Fitting a minibinder to a COQ10 START domain protein

The chemical problem at this site was how to cover a surface that is both oily and polar. On the target, the Coenzyme Q-binding protein COQ10 START domain-containing protein, a helix rich in nonpolar side chains lay near a strand and loop with exposed backbone groups, and lysines and arginines dotted the area. We began with a helical minibinder of 67 residues. Every structure and binding outcome here was computed, and none was measured.

Target sequence: MLLFVRCVTMENAMPQISRTALVPYSAEQMYQLVNDVKSYPQFIPGCTGSRVLESGPTQMTAAVDVSKAGISKTFTTRNTLTSNQSILMHLVDGPFKKLMGGWKFTPLSADACRIEFHLDFEFTNKLIELAFGRIFKELASNMVQAFTTRAKEVYSVA

Starting binder: DSNLSEALRKMLEEMYNEMKEEFEKQYKKNPDVFRDMFPDAGDDEAIKRRFYAIIEEYMREVYEALQ

The two are predicted to dock like this:
């Protein structure tokens, strides 16, 4: 169902970042890890701060601070939450004309899932892209690996 | 050859100067956008130097792509 909806809604656009992984953790475990925005500064490279501005059962507004090489920006998104299934992200504030995307968690078994991260974005202007574009693309491209590595730290006994 | 190398150098110099001029124009309009981007820079001249360095790195990448 969700995959068909995403394919239809994305027919006229291609995501700039698309990453997928098969992980030996449940969809619930991975959803909870990704939705725990307060923990991001502990393990996401370049993330220096985070905060939940508003939270409910189906929606969360969160701000994330990113800094690398003396360049800093804050991103604020409103996330639409479908428990253990998806987190859809929409831009509230940041250096973009648009930012859309999110996470999907597909169970493979009780103890394994496929995680997918997609992001489509356009920076406010060329100067912002020159200053921040590489840093953001590196961060976004490494998100799946960062959470896969974190899952080992949080859910693994050894 | 030296004629192609000179033409490439001149093109890159013009692009660099155009980007610097656009940066200075936008900085004058909205300096807080750039001050927020470089919170540790200390003053406006340090912010400008950092942005010039970003432009220079981009120009180096353009040069390498044309090789």
């Amino acid at each position: 169902m969700l995959l068909f909806v995403r394919c239809v809604t994305m027919e006229n656009a291609m995501p700039q970042i698309s990453r997928t992984a098969l992980v030996p953790y449940s969809a619930e475990q991975m959803y909870q890890l990704v939705n725990d925005v307060k923990s991001y500064p502990q393990f996401i490279p370049g993330c220096t701060g985070s905060r939940v501005l508003e939270s409910g059962p189906t929606q969360m507004t969160a701000a994330v601070d990113v800094s690398k090489a003396g360049i800093s920006k804050t991103f604020t998104t409103r996330n639409t939450l479908t428990s253990n299934q998806s987190i859809l992200m929409h831009l509230v504030d940041g250096p973009f004309k648009k930012l859309m995307g999110g996470w999907k968690f597909t169970p493979l078994s009780a103890d394994a899932c496929r995680i997918e991260f997609h992001l489509d974005f356009e920076f406010t202007n060329k100067l912002i892209e020159l200053a921040f574009g590489r840093i953001f693309k590196e961060l976004a491209s490494n998100m799946v690996q960062a959470f896969t590595t974190r899952a080992k730290e949080v859910y693994s006994v050894a | 050859d030296s004629n192609l190398s000179e033409a490439l150098r001149k093109m890159l110099e013009e692009m660099y100067n155009e980007m610097k001029e656009e940066f200075e124009k936008q900085y004058k309009k909205n300096p807080d956008v750039f001050r927020d981007m470089f919170p540790d820079a200390g003053d406006d001249e340090a912010i400008k130097r950092r942005f010039y360095a970003i432009i220079e790195e981009y120009m180096r990448e353009v040069y390498e792509a044309l090789q």

All changes were made in the binder, and each mutant was compared with the parent sequence, meaning the best design up to that point.

1. Gln26Ile with Met37Glu came out behind in the prediction. In the parent sequence, Gln26 in the first helix hydrogen-bonded to target Asn125 and touched Leu127. Met37, in the second helix, lay against target Ile71 and Ala131 and made a backbone hydrogen bond with Ser72. The mutant could not be placed reliably. Losing a polar contact or putting a charge among nonpolar groups might each have been responsible.

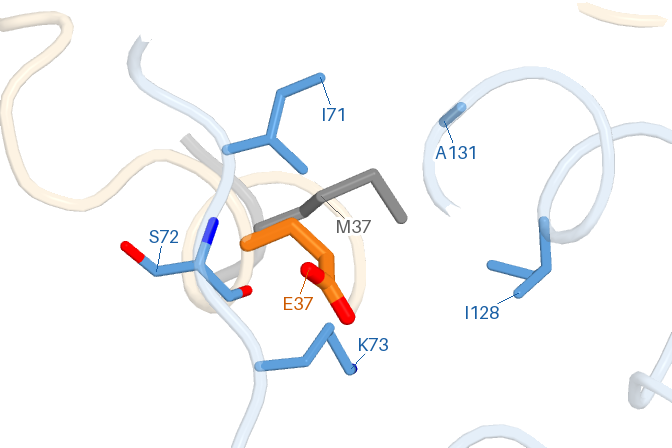
Met37Glu overlaid on the parent's pose near target Ile71, Ser72 and Ala131, with the old side chain gray, the new one orange and target residues blue. Throughout, dashed lines are the polar contacts of just the one model drawn; only those that persist from model to model count as bonds in the text.

2. Glu22Val with Met37Trp was a predicted loss. Glu22, in the first helix, had rested against target Leu127, but the mutant's binding position was uncertain. A rigid indole may not have fitted where flexible methionine did, though the valine could also have been the cause.

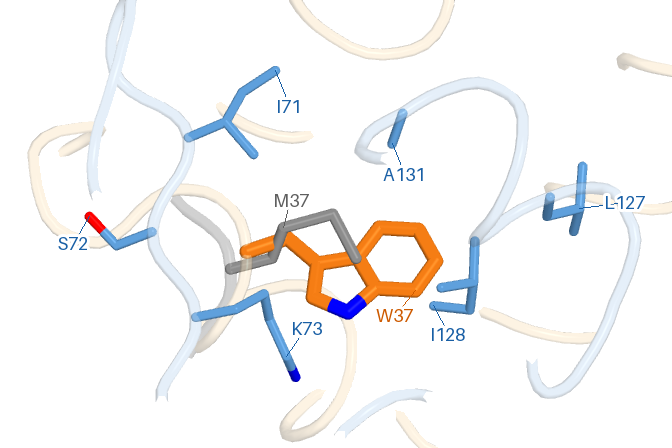
Met37Trp overlaid on the parent's pose beside target Ile71, Ser72, Ile128 and Ala131.

3. Glu22Ile, Gln26Glu, Arg50Tyr and Phe51Arg together were predicted to impair binding. In the parent's third helix, Arg50 hydrogen-bonded to the backbone of target Gly70, and Phe51 covered target Leu127 and Ala131. No dependable complex emerged. Arginine on that nonpolar patch was a plausible cost, but it was one of four changes.

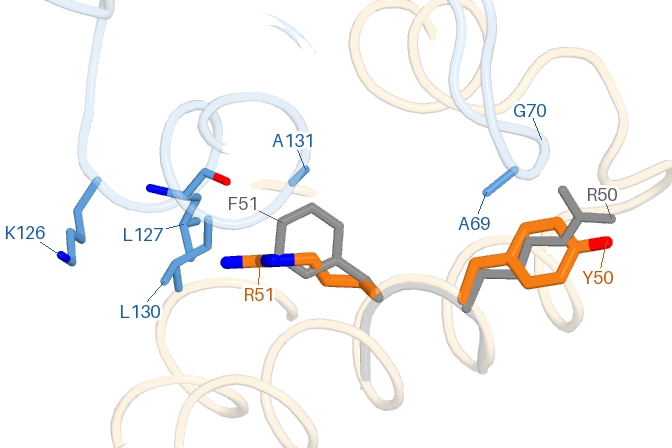
Phe51Arg and Arg50Tyr overlaid on the parent's pose near target Gly70, Leu127 and Ala131.

4. Phe34Trp was predicted to bind much more tightly. The phenylalanine, in the second helix, had only grazed target Leu127, whereas tryptophan settled against both Leu127 and Ile128. The larger ring probably covered nonpolar surface that had been out of reach. Binder Arg50 also gained a hydrogen bond to the backbone of target Ala69, while binder Phe23 lost target Leu127 and binder Glu57 lost its salt bridge to target Arg134. This mutant became the parent sequence.

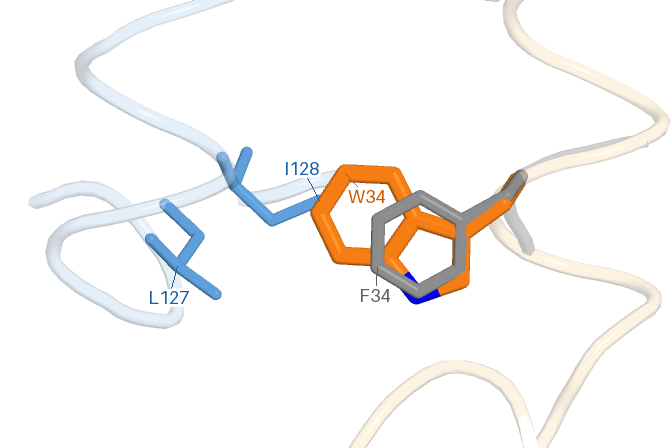
Phe34Trp beside target Leu127 and Ile128, with the old binder overlaid on the new pose.

5. Arg50Tyr with Glu64Val came out far behind in the prediction. Tyr50 kept a hydrogen bond to the backbone of target Ala69 and added contact with Ile71. Position 64, also in the third helix, had no consistent target contact in either form. The contacts did not explain the loss, and Trp34 remained the only change carried forward.

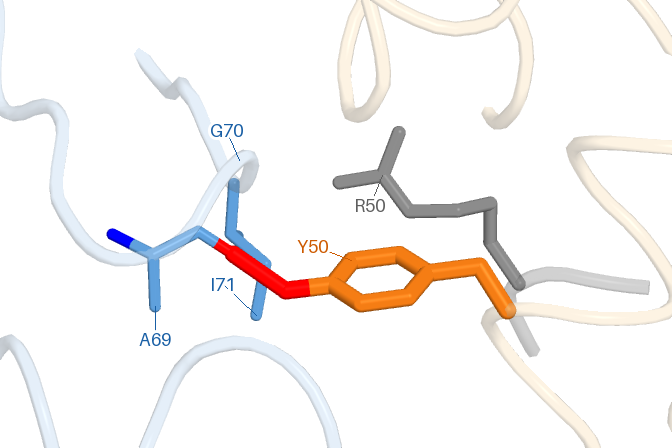
Arg50Tyr beside target Ala69, Gly70 and Ile71.

6. Gln26Ile alone brought a large predicted loss. Glutamine had met target Asn125 and Leu127, and with isoleucine the binder had no reliable placement. This suggested that a branched, wholly nonpolar side chain was a poor match so close to the target's asparagine.

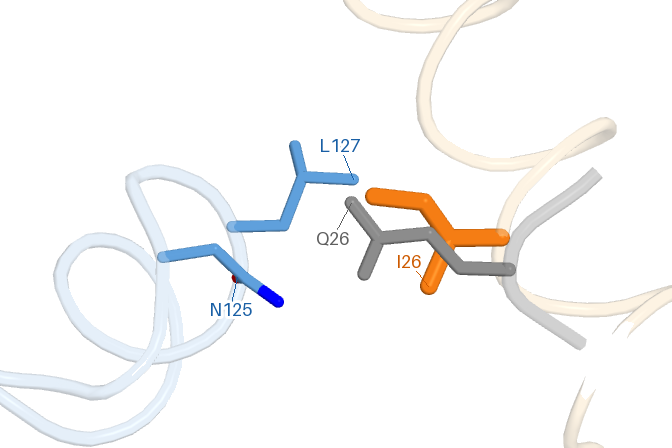
Gln26Ile beside target Asn125 and Leu127.

7. Glu22Ile was expected to hurt binding badly. Both side chains lay against target Leu127, so the contacts offered no explanation. Glutamate can touch a leucine with its methylenes while leaving its charge in water, and perhaps that suited the position better.

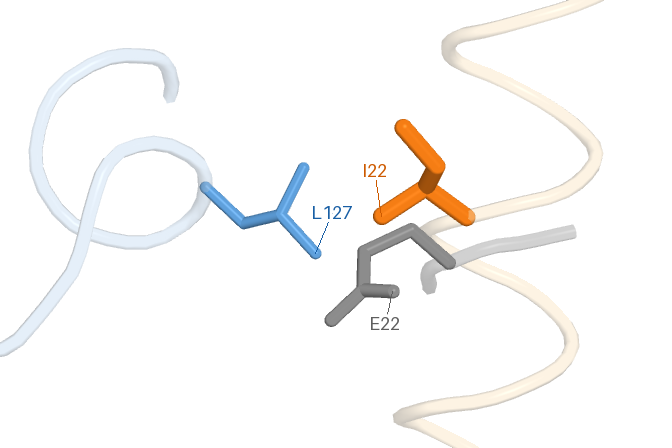
Glu22Ile beside target Leu127.

8. Lys10Ala with Met19Leu, both in the first helix, came out ahead in the prediction. Met19 had only brushed target Leu127 and Leu130, while Leu19 sat against Leu130, and binder Phe23 regained target Leu127. Position 10 made no lasting target contact before or after. Snugger nonpolar packing may have helped, as may alanine's preference for helices. Both changes entered the parent sequence.

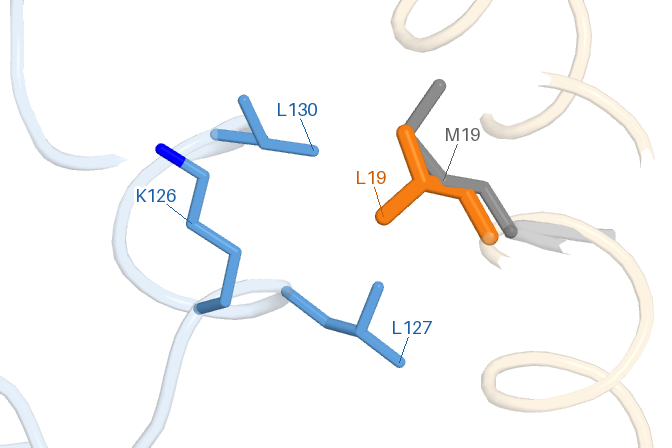
Met19Leu beside target Lys126, Leu127 and Leu130.

9. Met15Glu left predicted binding about the same. The methionine, in the first helix, had no consistent target contact, and glutamate merely skimmed target Val5, Val8 and Thr9. Such light contact probably offered little to gain or lose, and the change was not kept.

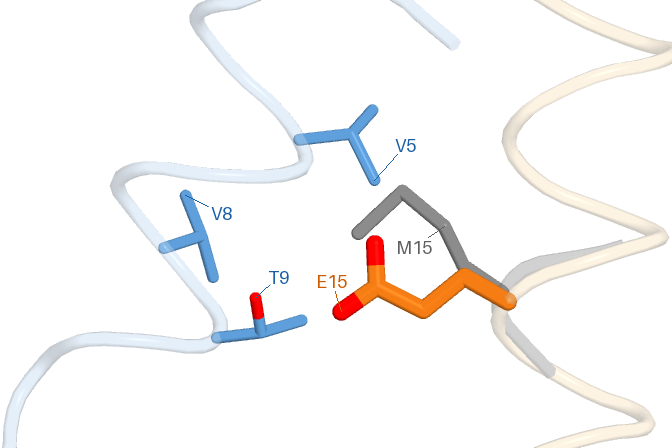
Met15Glu near target Val5, Val8 and Thr9, with the old binder overlaid on the new pose.

10. Phe38Tyr with Phe51Lys was predicted to bind far more weakly. Phe38, in the loop after the second helix, had leaned on target Ile71, and Phe51 on target Leu127 and Ala131. The mutant yielded no trustworthy complex. Both changes brought polar groups to nonpolar contacts, and either might have been costly.

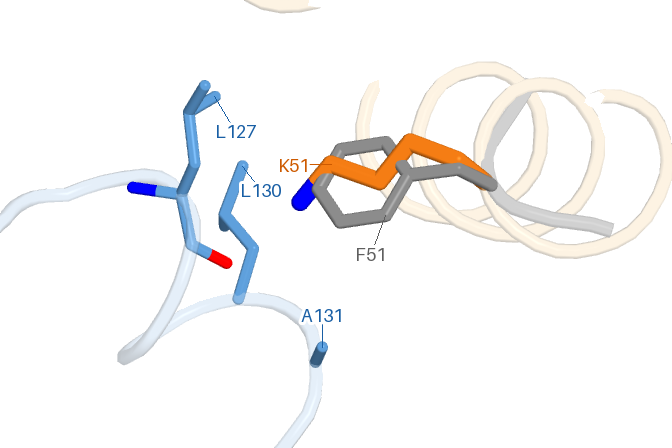
Phe51Lys overlaid on the parent's pose near target Leu127, Leu130 and Ala131.

11. Glu13Gln, Gln26Asp, Val33Phe and Phe51Met together were predicted to improve binding. In the second helix, Val33 had scarcely reached target Lys73 and Ile128, but Phe33 lay against both and against Pro95. Met51 retained target Leu127 and Ala131, and position 13 stayed free of steady contact. Asp26 gave up the hydrogen bond to target Asn125 and only grazed Leu127, so that bond was evidently not indispensable. Binder Met37 gained target Phe132, while binder Leu19 lost target Leu130.

The wider reach of Phe33 was a plausible source of the gain, although it was not tested alone. All four changes passed into the parent sequence.

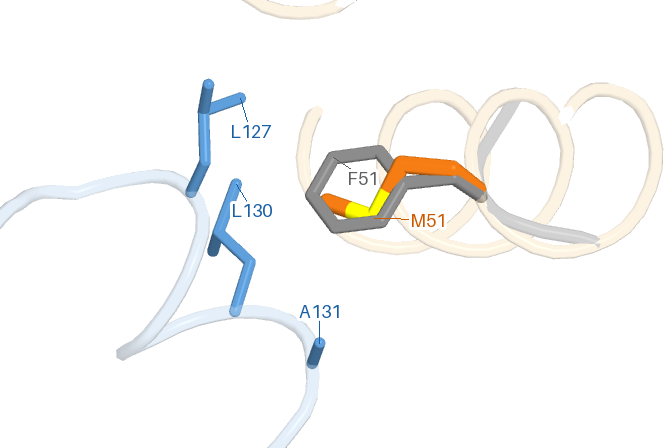
Phe51Met beside target Leu127, Leu130 and Ala131, with the old binder overlaid on the new pose.

12. Asp40Asn, Arg50Trp, Glu61Tyr and Leu66Asn amounted to a large predicted loss. Trp50 hovered near target Ala69, Gly70 and Ile71 without arginine's hydrogen bond. Further along the third helix, Tyr61 forfeited the salt bridge to target Arg134, and Asn66 abandoned target Phe4 and Val5. Loop position 40 lost a faint touch on target Gly70, and binder Met37 lost target Phe132. Any of these losses could have contributed.

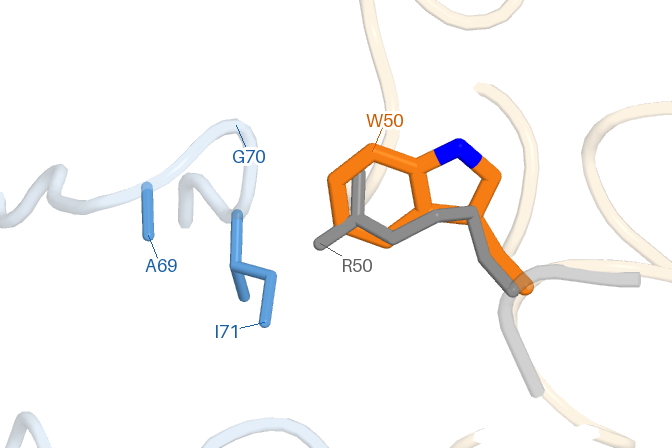
Arg50Trp beside target Ala69, Gly70 and Ile71.

13. Phe38Tyr by itself was predicted to impair binding severely. Tyrosine still met target Ile71, but binder Phe33, Trp34 and Met37 lost target Pro95, Ile128 and Phe132, respectively. Accommodating one extra hydroxyl may have shifted the neighboring second helix and loosened its packing.

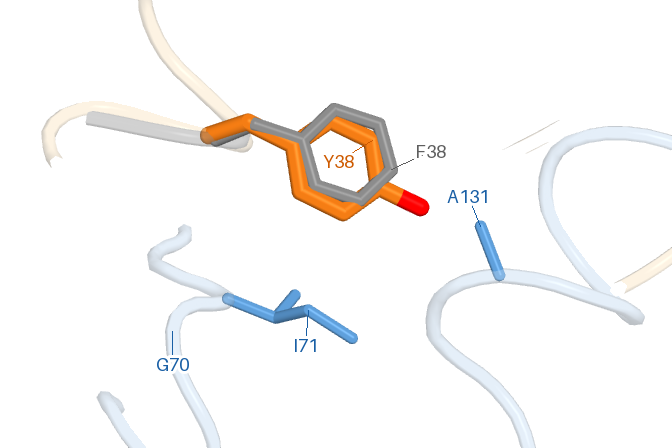
Phe38Tyr beside target Gly70, Ile71 and Ala131.

14. Glu18Phe, Glu22Leu, Phe33Leu and Pro39Gly came out far behind in the prediction. Phe18, in the first helix, gave up a salt bridge to target Arg6, while Leu22 still touched target Leu127. Leu33 kept target Ile128 but no longer reached Lys73 or Pro95. In the loop, Gly39 lost proline's contact with target Ser72, and binder Met37 lost target Phe132. New contacts from binder Met11 and Met15 to target Phe4 apparently did not compensate.

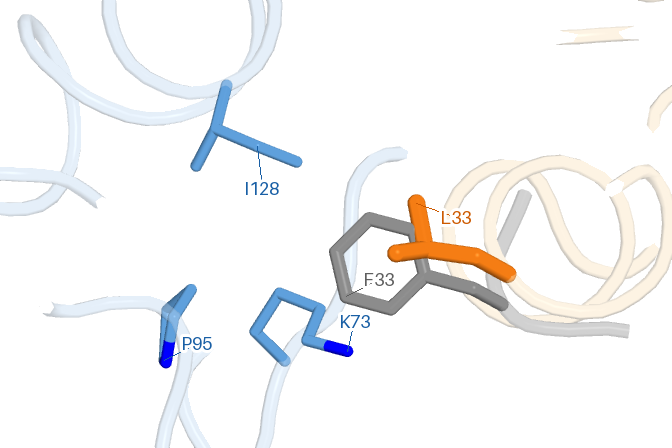
Phe33Leu near target Lys73, Pro95 and Ile128.

15. Met15Glu with Met51Phe made little difference in the prediction. Met15 had rested on target Val5 in this parent, whereas Glu15 met target Leu2 and formed a salt bridge with Arg6. Phe51 covered target Leu127 and Ala131 as methionine had. Binder Leu19 and Asp26 gained packing on target Leu130 and Leu127, respectively, while binder Phe33 lost target Pro95. Either nonpolar residue seemed acceptable at 51, and the parent sequence stood.

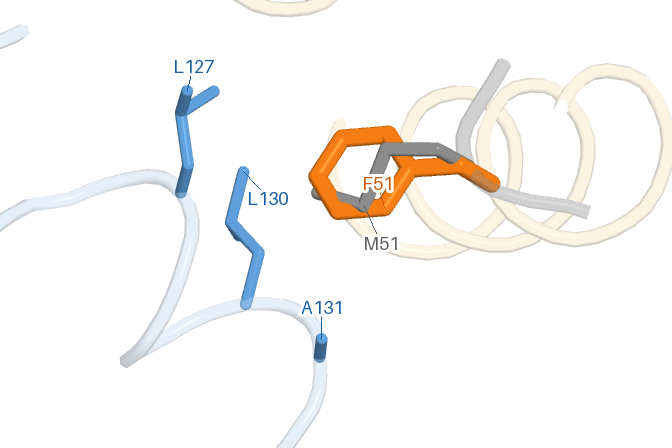
Met51Phe beside target Leu127, Leu130 and Ala131.

16. Glu22Arg, Pro39Ala, Arg50Tyr and Met51Arg were expected to hurt binding greatly. The original residues had engaged target Leu127, Ser72, the Ala69 backbone and the Leu127–Ala131 patch, in that order. The mutant's placement was too uncertain to read new contacts. A positive charge at 51 again accompanied a predicted loss, though again among other changes.

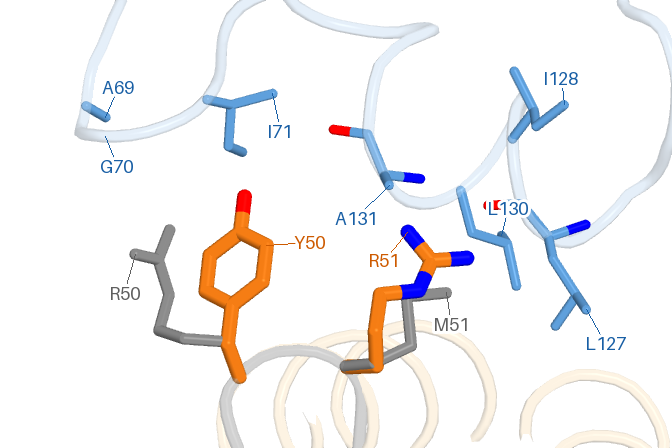
Met51Arg and Arg50Tyr overlaid on the parent's pose near target Ala69, Ile71, Leu127 and Ala131.

17. With Asp26Lys, Pro39Leu, Tyr58Arg and Leu66Gln, the binder was predicted to bind much more weakly. In the third helix, Tyr58 had packed against target Lys126 and Leu130 and hydrogen-bonded to the lysine. Arg58 kept only Leu130, perhaps repelled by the lysine's charge. Gln66 held target Val5 but lost Phe4, and Leu39 traded target Ser72 for a glancing touch on Gly70. Binder Phe33, Trp34 and Met37 each lost a contact too. Lys26 gained packing on target Asn125 and Leu127, and binder Leu8, Met15 and Asp40 found new contacts, but apparently these were not enough.

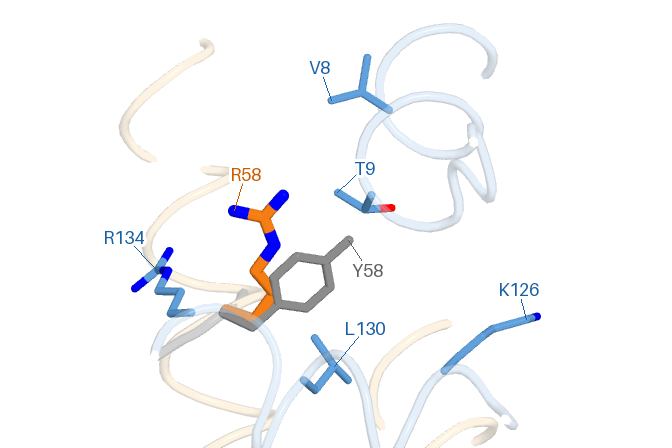
Tyr58Arg beside target Lys126, Leu130 and Arg134.

The best design overall was mutant 11, carrying Lys10Ala, Glu13Gln, Met19Leu, Gln26Asp, Val33Phe, Phe34Trp and Phe51Met. It came out far ahead of the starting binder in the prediction, with a confidently modelled interface.

Final binder: DSNLSEALRAMLQEMYNELKEEFEKDYKKNPDFWRDMFPDAGDDEAIKRRMYAIIEEYMREVYEALQ

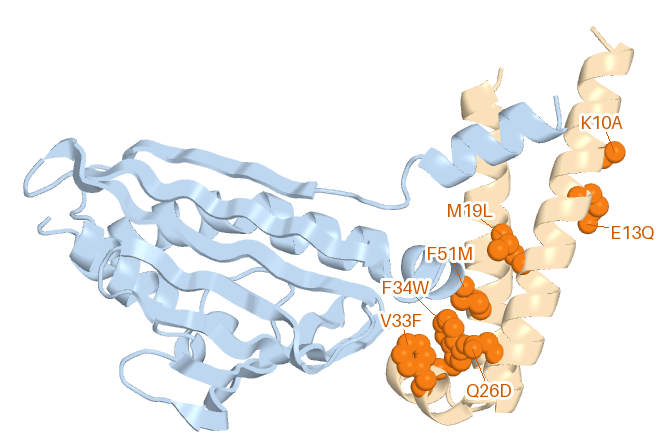
The whole final complex, with the target pale blue, the binder pale orange and side chains that differ from the start as orange spheres.

What the predictions favored was broad nonpolar coverage of target Leu127, Ile128, Leu130, Ala131 and Ile71. The clearest preferences were binder tryptophan at 34 and phenylalanine at 38, each tested by a single change. Phenylalanine at 33, methionine at 37 and either methionine or phenylalanine at 51 filled out this center, alongside binder Phe23, Pro39 and Ile54. Binder Leu4, Met11, Met15, Val62 and Leu66 covered the start of the target chain.

Around that center, the favored design kept polar partners. Binder Glu18 and Glu61 paired with target Arg6 and Arg134, binder Arg50 with the target's Ala69 backbone, binder Tyr58 with target Lys126, and the backbone of binder Met37 with target Ser72. None of these bonds was tested in isolation.

The predictions argued most directly against isoleucine at 22 or 26 and tyrosine at 38. Less certainly, because the changes came in groups, they disfavored a positive charge at 51 or 58, an aromatic ring at 50, a polar residue at 66, and replacing Met37 or Pro39.